A nanobody against Ignicoccus hospitalis nicotinamide-nucleotide adenylyltransferase

A loop glycine, with no side chain to shield its backbone, sat among glutamates at the binding site on this enzyme, the nicotinamide-nucleotide adenylyltransferase of Ignicoccus hospitalis. All structures and effects described here came from computation, and none was measured at the bench.

Target sequence: MRALFPGRFQPFHKGHLAVVKWSLERVDELVIVVGSAQESHTLQNPMTAGERVLAIRRALEDEGIDLRKVYIIPVPDILMNSAWVAHVRTYVPPFEAVVTRNPLVKVLFEEAGYEVLEPPPFGREKYVATNIRALMALGDPKWEEMVPRAVAEIIKELGIIRRMRELSKRD

Starting nanobody: EVQLVESGGGQVETGGSLRLSCQASGSVSSILREAWFRQRPGKEREFVATINLVEGEITYGSSVKGRFTISRDNAKSTVYLQMNSLKPEDTAVYYCYALERGGKSWGQGTQVTVSS

Predicted structure:
């Protein structure tokens, strides 16, 4: 059984990692869909899709996750919600389920005949991502506590903090 | 809602074949996906095969791929599982499953026993 796990992963954080582990207890393979793959170099979307793929891969390696069970696939947005499932299907291998708590994603995939696996809430995931980016933009190192160690290392190595600080100079 | 009734279970020798049927009744037009699951002795329920009625896709669990075939007779609202090259490891209770627009339905299961 193969499931999709869609998200922006800006950045991949400890809540996302918990969902990956939870999902792999329930399915044989997981496709991590890196959404909004066309977005980068903004305060809301600081990292490119390739930078996000690298960070996710390093986090999963560091956690000892069998990478033979995981795909990491960037997918750009499209304008029409009603075409979104067909659009995603172009990029990913055949699948049976989607892992999500997002109501729009749930409705779109259910209507297309896919199973929805709804993970437990891992705290305030949406607020965590927003708070992580806010701390990164301020240069406050507390953001490092909210992401896997490997993700923090990649973010620092790639100069993402400096990128965000430069972008914030344009009020 | 939808009721699901499995049939065609029984005993068969290793290397034999068996065909399971699952007839749906009730609000059958609400069905979006049908599947077969099985529960082997001492194991958790596992995915066997599925047909997505919206997208038309068919997928199989890795342990049965190439040996089992799912199909559907839409006029009869019946899904089939053709099981070929049966092994003792295929001994299980086989459950029919339907994903509906408003919920999920399970059959009561049918026993398949593969003797050596």
């Amino acid at each position: 059984m193969r499931a999709l796990f869609p998200g922006r992963f800006q950045p991949f954080h400890k809540g996302h990692l918990a969902v990956v582990k939870w999902s792999l207890e329930r399915v044989d393979e997981l496709v991590i869909v890196v959404g909004s793959a066309q977005e980068s170099h903004t305060l809301q979307n600081p990292m490119t899709a390739g930078e996000r793929v690298l960070a996710i891969r390093r986090a999963l390696e560091d956690e000892g996750i069998d990478l033979r069970k995981v795909y990491i696939i960037p997918v750009p947005d499209i304008l029409m919600n009603s075409a979104w499932v067909a659009h995603v299907r172009t990029y990913v291998p055949p699948f049976e389920a989607v892992v999500t708590r997002n109501p729009l994603v749930k409705v779109l995939f259910e209507e297309a005949g896919y199973e929805v696996l709804e993970p437990p809430p891992f705290g305030r995931e949406k607020y965590v991502a927003t708070n992580i980016r806010a701390l990164m933009a301020l240069g406050d190192p507390k953001w490092e506590e909210m992401v896997p160690r490997a993700v923090a290392e990649i973010i620092k190595e790639l100069g993402i903090i400096r990128r965000m600080r430069e972008l914030s100079k344009r009020d | 809602e939808v009721q699901l009734v499995e049939s065609g279970g029984g005993q068969v020798e290793t290397g034999g074949s068996l065909r399971l049927s699952c007839q749906a009744s009730g609000s059958v037009s609400s069905i979006l996906r049908e599947a077969w699951f099985r529960q082997r002795p001492g194991k958790e329920r596992e995915f066997v095969a599925t047909i997505n009625l919206v997208e038309g896709e068919i997928t199989y669990g890795s342990s049965v791929k190439g040996r089992f075939t799912i199909s559907r007779d839409n006029a009869k609202s019946t899904v089939y599982l053709q099981m070929n090259s049966l092994k003792p490891e295929d001994t299980a209770v086989y459950y029919c499953y339907a994903l509906e627009r408003g919920g999920k339905s399970w059959g009561q299961g049918t026993q398949v026993t593969v003797s050596s």

Numbering is sequential along each chain, with no antibody scheme applied. The glycine was the target's G113. At the start, the binder's R33 and N52 hydrogen-bonded to its backbone, CDR2 reached the target's R89 and E96, and CDR3 met the target's E115. Every swap was made in the binder, on the best design so far, called the template.

Candidate 1 was R101K, and computed binding stayed about level. In CDR3, R101 had only grazed the target's E111, and lysine found no steady partner. One loosely engaged positive side chain had replaced another, and the template stayed.

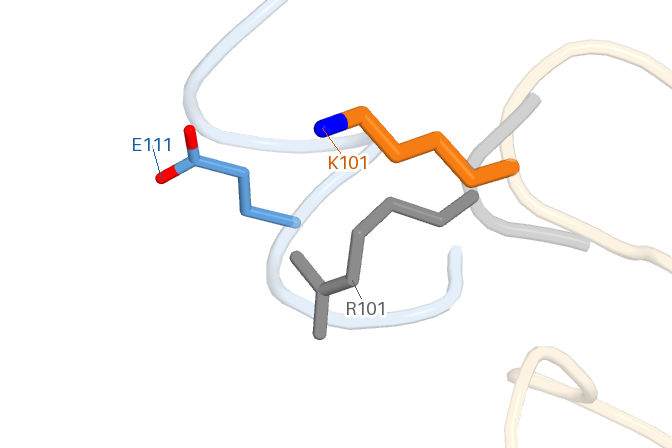
R101K near the target's E111, with the old side chain in gray, the new one in orange and target residues in blue. Dashes in these pictures mark polar contacts in a single prediction; the discussion ignores those that don't recur across predictions.

With N52W in candidate 2, the modelled interface deteriorated sharply. This CDR2 asparagine had lain against the target's G113 and hydrogen-bonded to the backbone of both A112 and G113. The variant could not be placed reliably. Tryptophan probably was too bulky for so close an approach, and it lacks the amide that made those bonds.

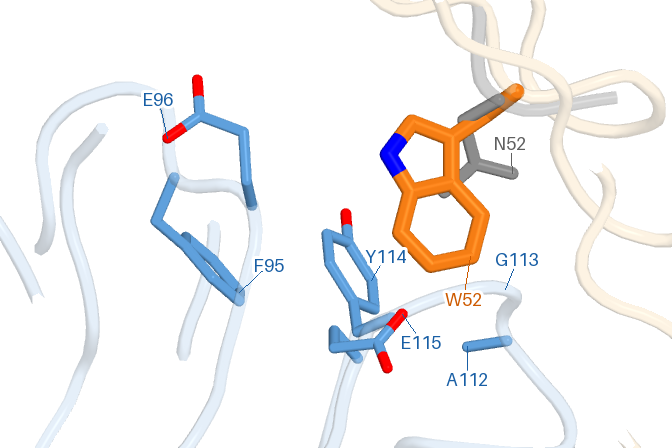
N52W laid onto the template's pose, near the target's A112, G113 and Y114.

Candidate 3 carried E55V, and computed binding went up. The CDR2 glutamate had formed a salt bridge with the target's R89 and rested against A112 and Y114. Valine kept only the packing on R89, while the binder's R33 gained a salt bridge with the target's E115. Shedding a negative charge may have suited this acidic site, especially as the binder's E57 was already there to pair with R89. This became the template.

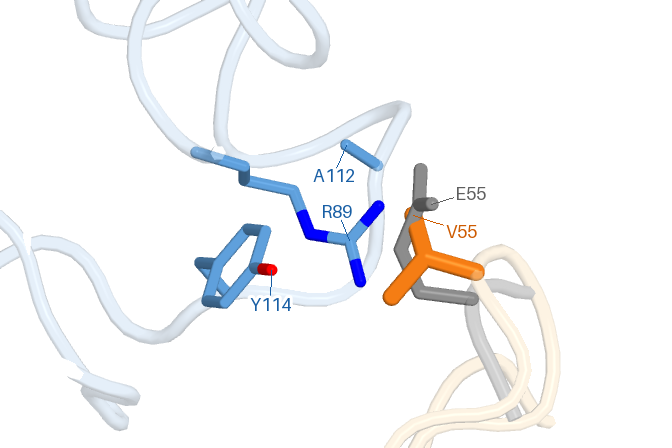
E55V beside the target's R89, A112 and Y114.

Candidate 4 combined R33I and T59S, and computed binding fell steeply. R33 in CDR1 had bonded to the target's G113 backbone and E115, and T59 in CDR2 to its E96. No dependable pose emerged. Isoleucine has no polar group to offer, whereas serine keeps a hydroxyl, but neither swap was tested alone.

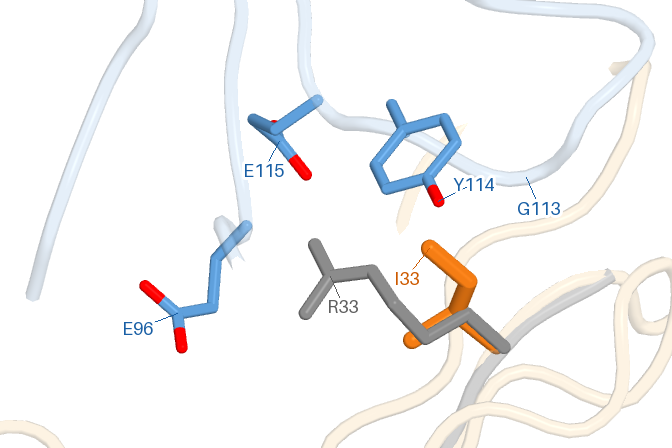
R33I laid onto the template's pose, near the target's E96, G113 and E115.

L32Y, candidate 5, made the modelled interface deteriorate badly. The CDR1 leucine had merely brushed the target's E110 and G113, yet with tyrosine the binder's placement became uncertain. Such light contacts did not explain the loss, though a rigid ring may have crowded the loop.

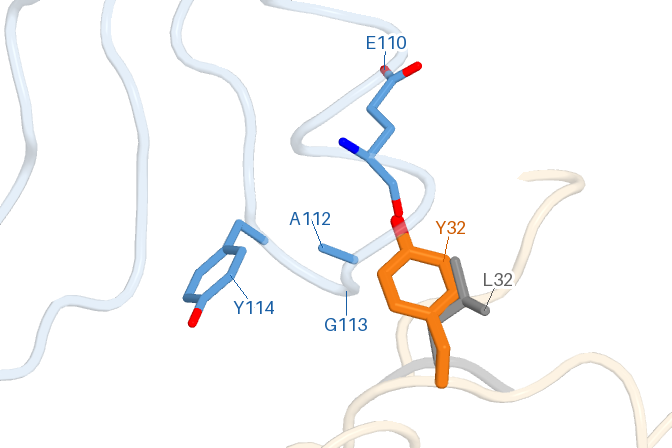
L32Y laid onto the template's pose, near the target's E110 and G113.

Candidate 6 paired L32K with Y97R, and the modelled interface improved. At CDR3 position 97, a hydrogen bond to the target's E115 became a salt bridge. K32 lay loosely near the target's E110, E111 and G113. Elsewhere, the binder's V54 gained packing on G113 as L99 lost it, and R33 gave up its bridge to E115. Added positive charge plausibly suited the glutamates, though the credit could not be divided. Both swaps entered the template.

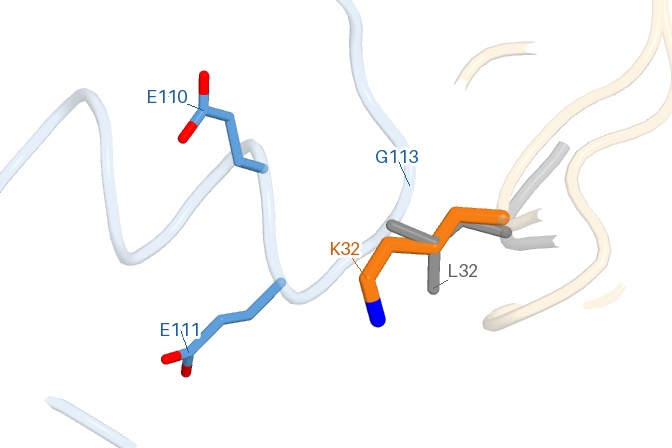
L32K near the target's E110, E111 and G113.

For R33S, V54I and R101I together, candidate 7, computed binding hardly moved. Serine kept the hydrogen bond to the target's G113 backbone and packed there too. In CDR2, I54 touched the target's A112 but no longer G113. I101 settled against the target's E110 and E111, and the binder's G102 backbone bonded to E110. The new contacts brought no net gain, so the template was unchanged.

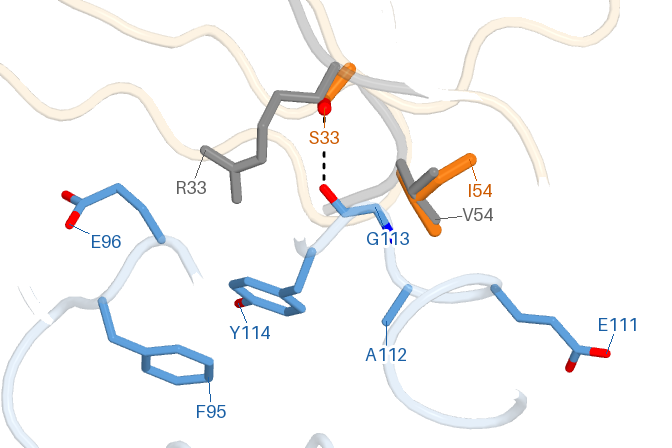
V54I and R33S near the target's A112, G113 and Y114.

Candidate 8, V54G with L99F, sent computed binding far down. V54 had covered the target's A112 and G113, and L99 in CDR3 had leaned on its E115. The resulting pose was unreliable. Glycine removes a packing surface and loosens a loop, while phenylalanine adds bulk, and either could have been responsible.

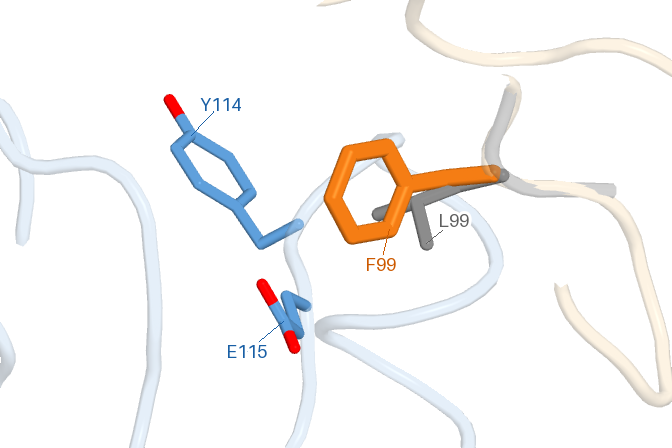
L99F laid onto the template's pose, beside the target's Y114 and E115.

The modelled interface under V54K and K104I, candidate 9, deteriorated greatly, and no convincing complex formed. Lysine put a charge where valine had met the target's A112 and G113. Isoleucine removed the charge with which K104 in CDR3 had bridged to the target's E115. Both swaps looked mismatched, but their effects could not be separated.

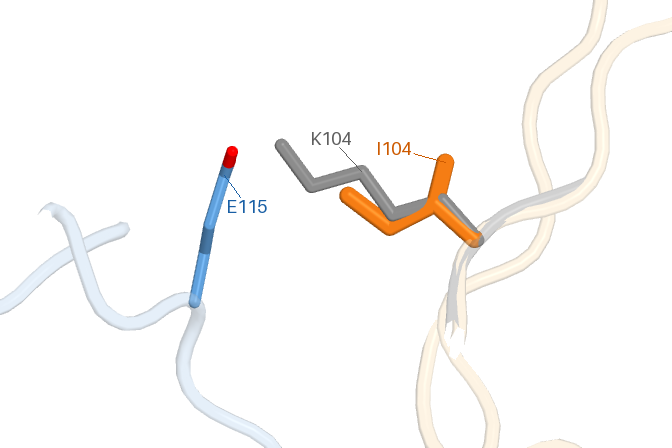
K104I laid onto the template's pose, beside the target's E115.

Candidate 10 brought K32L, V54G and E100Q, and computed binding dropped heavily. K32 had been lightly engaged, E100 in CDR3 had no steady partner, and the variant's own contacts could not be trusted. As in candidate 8, V54G took away the side chain covering the target's A112 and G113, which made it a suspect without isolating it.

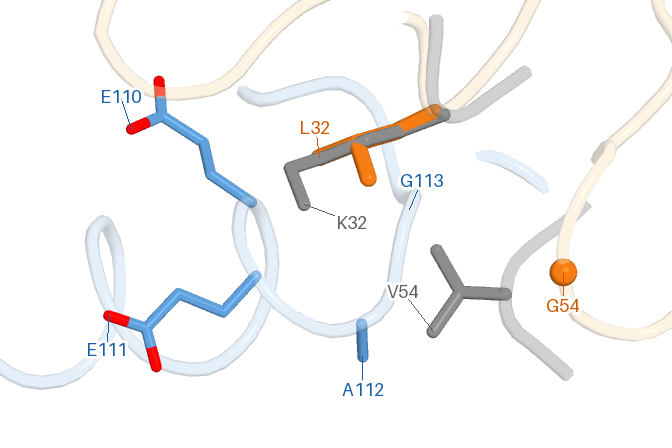
K32L and V54G near the target's E110, E111, A112 and G113.

Candidate 11 was R33F alone, and the modelled interface deteriorated severely. Arginine had hydrogen-bonded to the target's G113 backbone, and with phenylalanine there was no settled pose. Since serine had preserved that bond, the likely trouble was a bulky ring with no donor group.

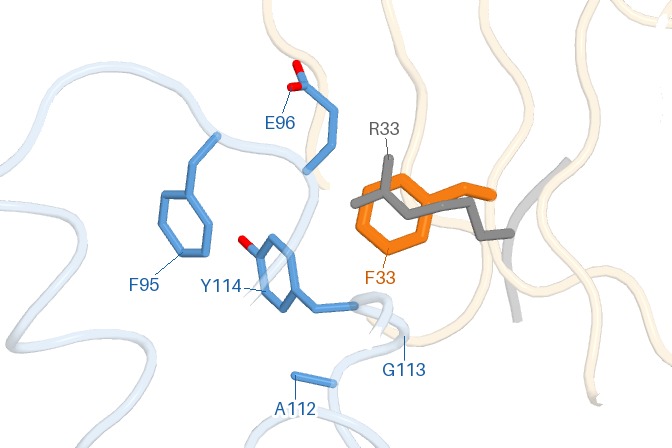
R33F laid near the target's E96, G113 and Y114.

With R33M and L99Y in candidate 12, computed binding went down a long way. Methionine lost the bond to the target's G113 and only skimmed E96, G113 and E115. Y99 kept leucine's packing on the target's E115, added Y114 and bonded to the V116 backbone, while the binder's T50 gained contact with E96. These additions apparently did not offset the lost bond, although the tyrosine may have carried its own cost.

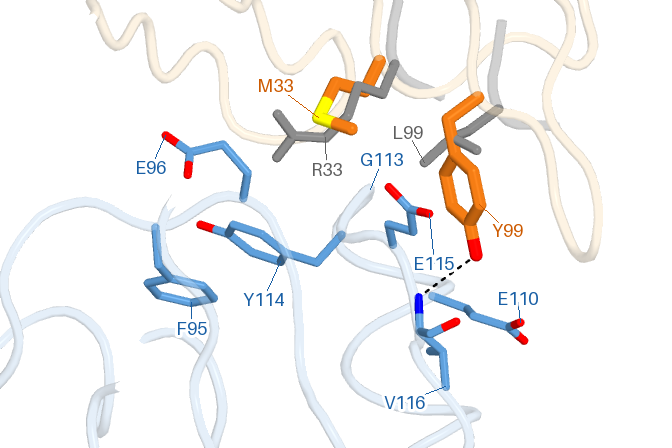
L99Y and R33M near the target's G113, Y114, E115 and V116.

Candidate 13, V54I, left the modelled interface essentially unchanged. Isoleucine lay on the target's A112 and G113 just as valine had, suggesting that either branched nonpolar side chain would serve. The template kept valine.

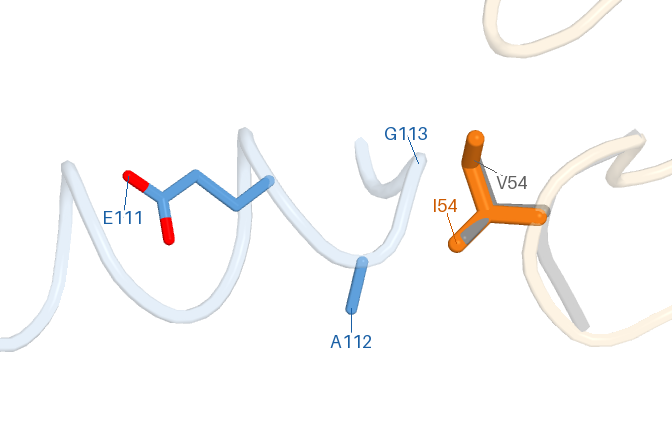
V54I beside the target's E111, A112 and G113.

K32D, R33N and K104H made up candidate 14, and computed binding went down sharply, leaving no credible pose. Aspartate brought negative charge near the target's E110 and E111, asparagine replaced the arginine bonded to its G113, and mostly neutral histidine replaced a salt-bridge partner of its E115. Losing three positive charges may have mattered, but no single swap could be blamed.

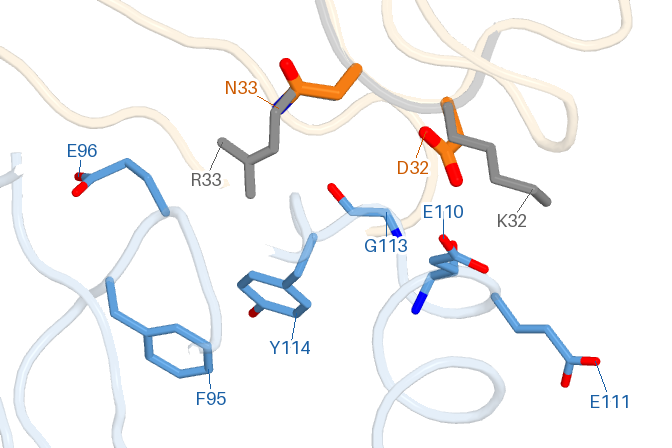
R33N and K32D laid onto the template's pose, near the target's E110, E111 and G113.

Candidate 15 joined R33S, E100Q and R101I, and the modelled interface improved. S33 held the bond to the target's G113 backbone, and the previously unengaged position 101 packed on its E110 and E111. The binder's V54 lost contact with G113. Q100, like E100, had no steady partner, so the contacts did not explain the advantage over candidate 7. Removing a negative charge may have helped, but that candidate also differed at position 54. All three swaps were kept.

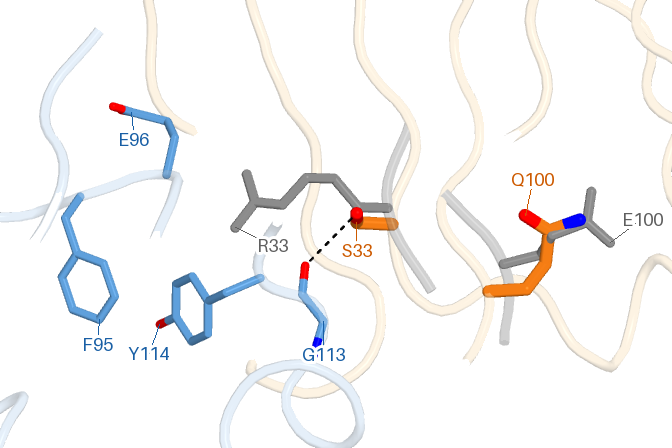
R33S and E100Q, with the target's F95, E96, G113 and Y114.

Candidate 15 was the best design overall, carrying L32K, R33S, E55V, Y97R, E100Q and R101I. Its computed binding was far above the starting design's, and its interface was predicted with confidence.

Final nanobody: EVQLVESGGGQVETGGSLRLSCQASGSVSSIKSEAWFRQRPGKEREFVATINLVVGEITYGSSVKGRFTISRDNAKSTVYLQMNSLKPEDTAVYYCRALQIGGKSWGQGTQVTVSS

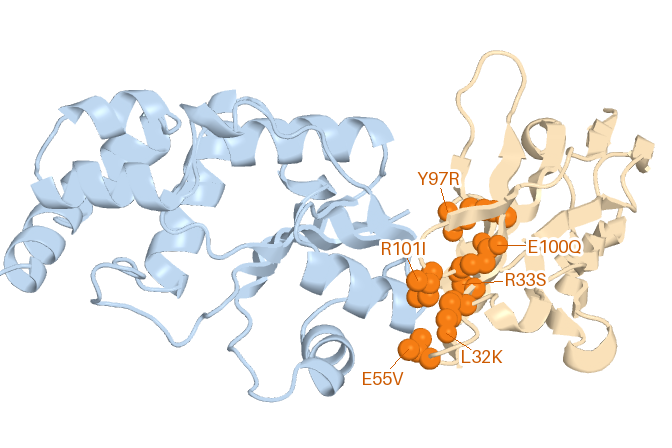
The whole final complex, with the target in pale blue, the binder in pale orange and side chains that differ from the start as orange spheres.

For this target, the predictions favored hydrogen bonds to the exposed A112 and G113 backbone, from asparagine at binder position 52 and serine or arginine at 33. They favored valine or isoleucine at 54 over the target's A112, and valine at 55 against its R89, with the binder's E57 supplying the salt bridge. The target's E115 was best served by the binder's R97 and K104, with L99 alongside. The best design also kept F47 and T59 on the target's E96 and placed I101 on its E110 and E111. The clearest things to avoid were aromatic rings at binder positions 32, 33 and 52. On evidence from combined swaps only, the predictions also disfavored other nonpolar residues or asparagine at 33, glycine or lysine at 54, rings at 99, an acid at 32 and loss of the charge at 104.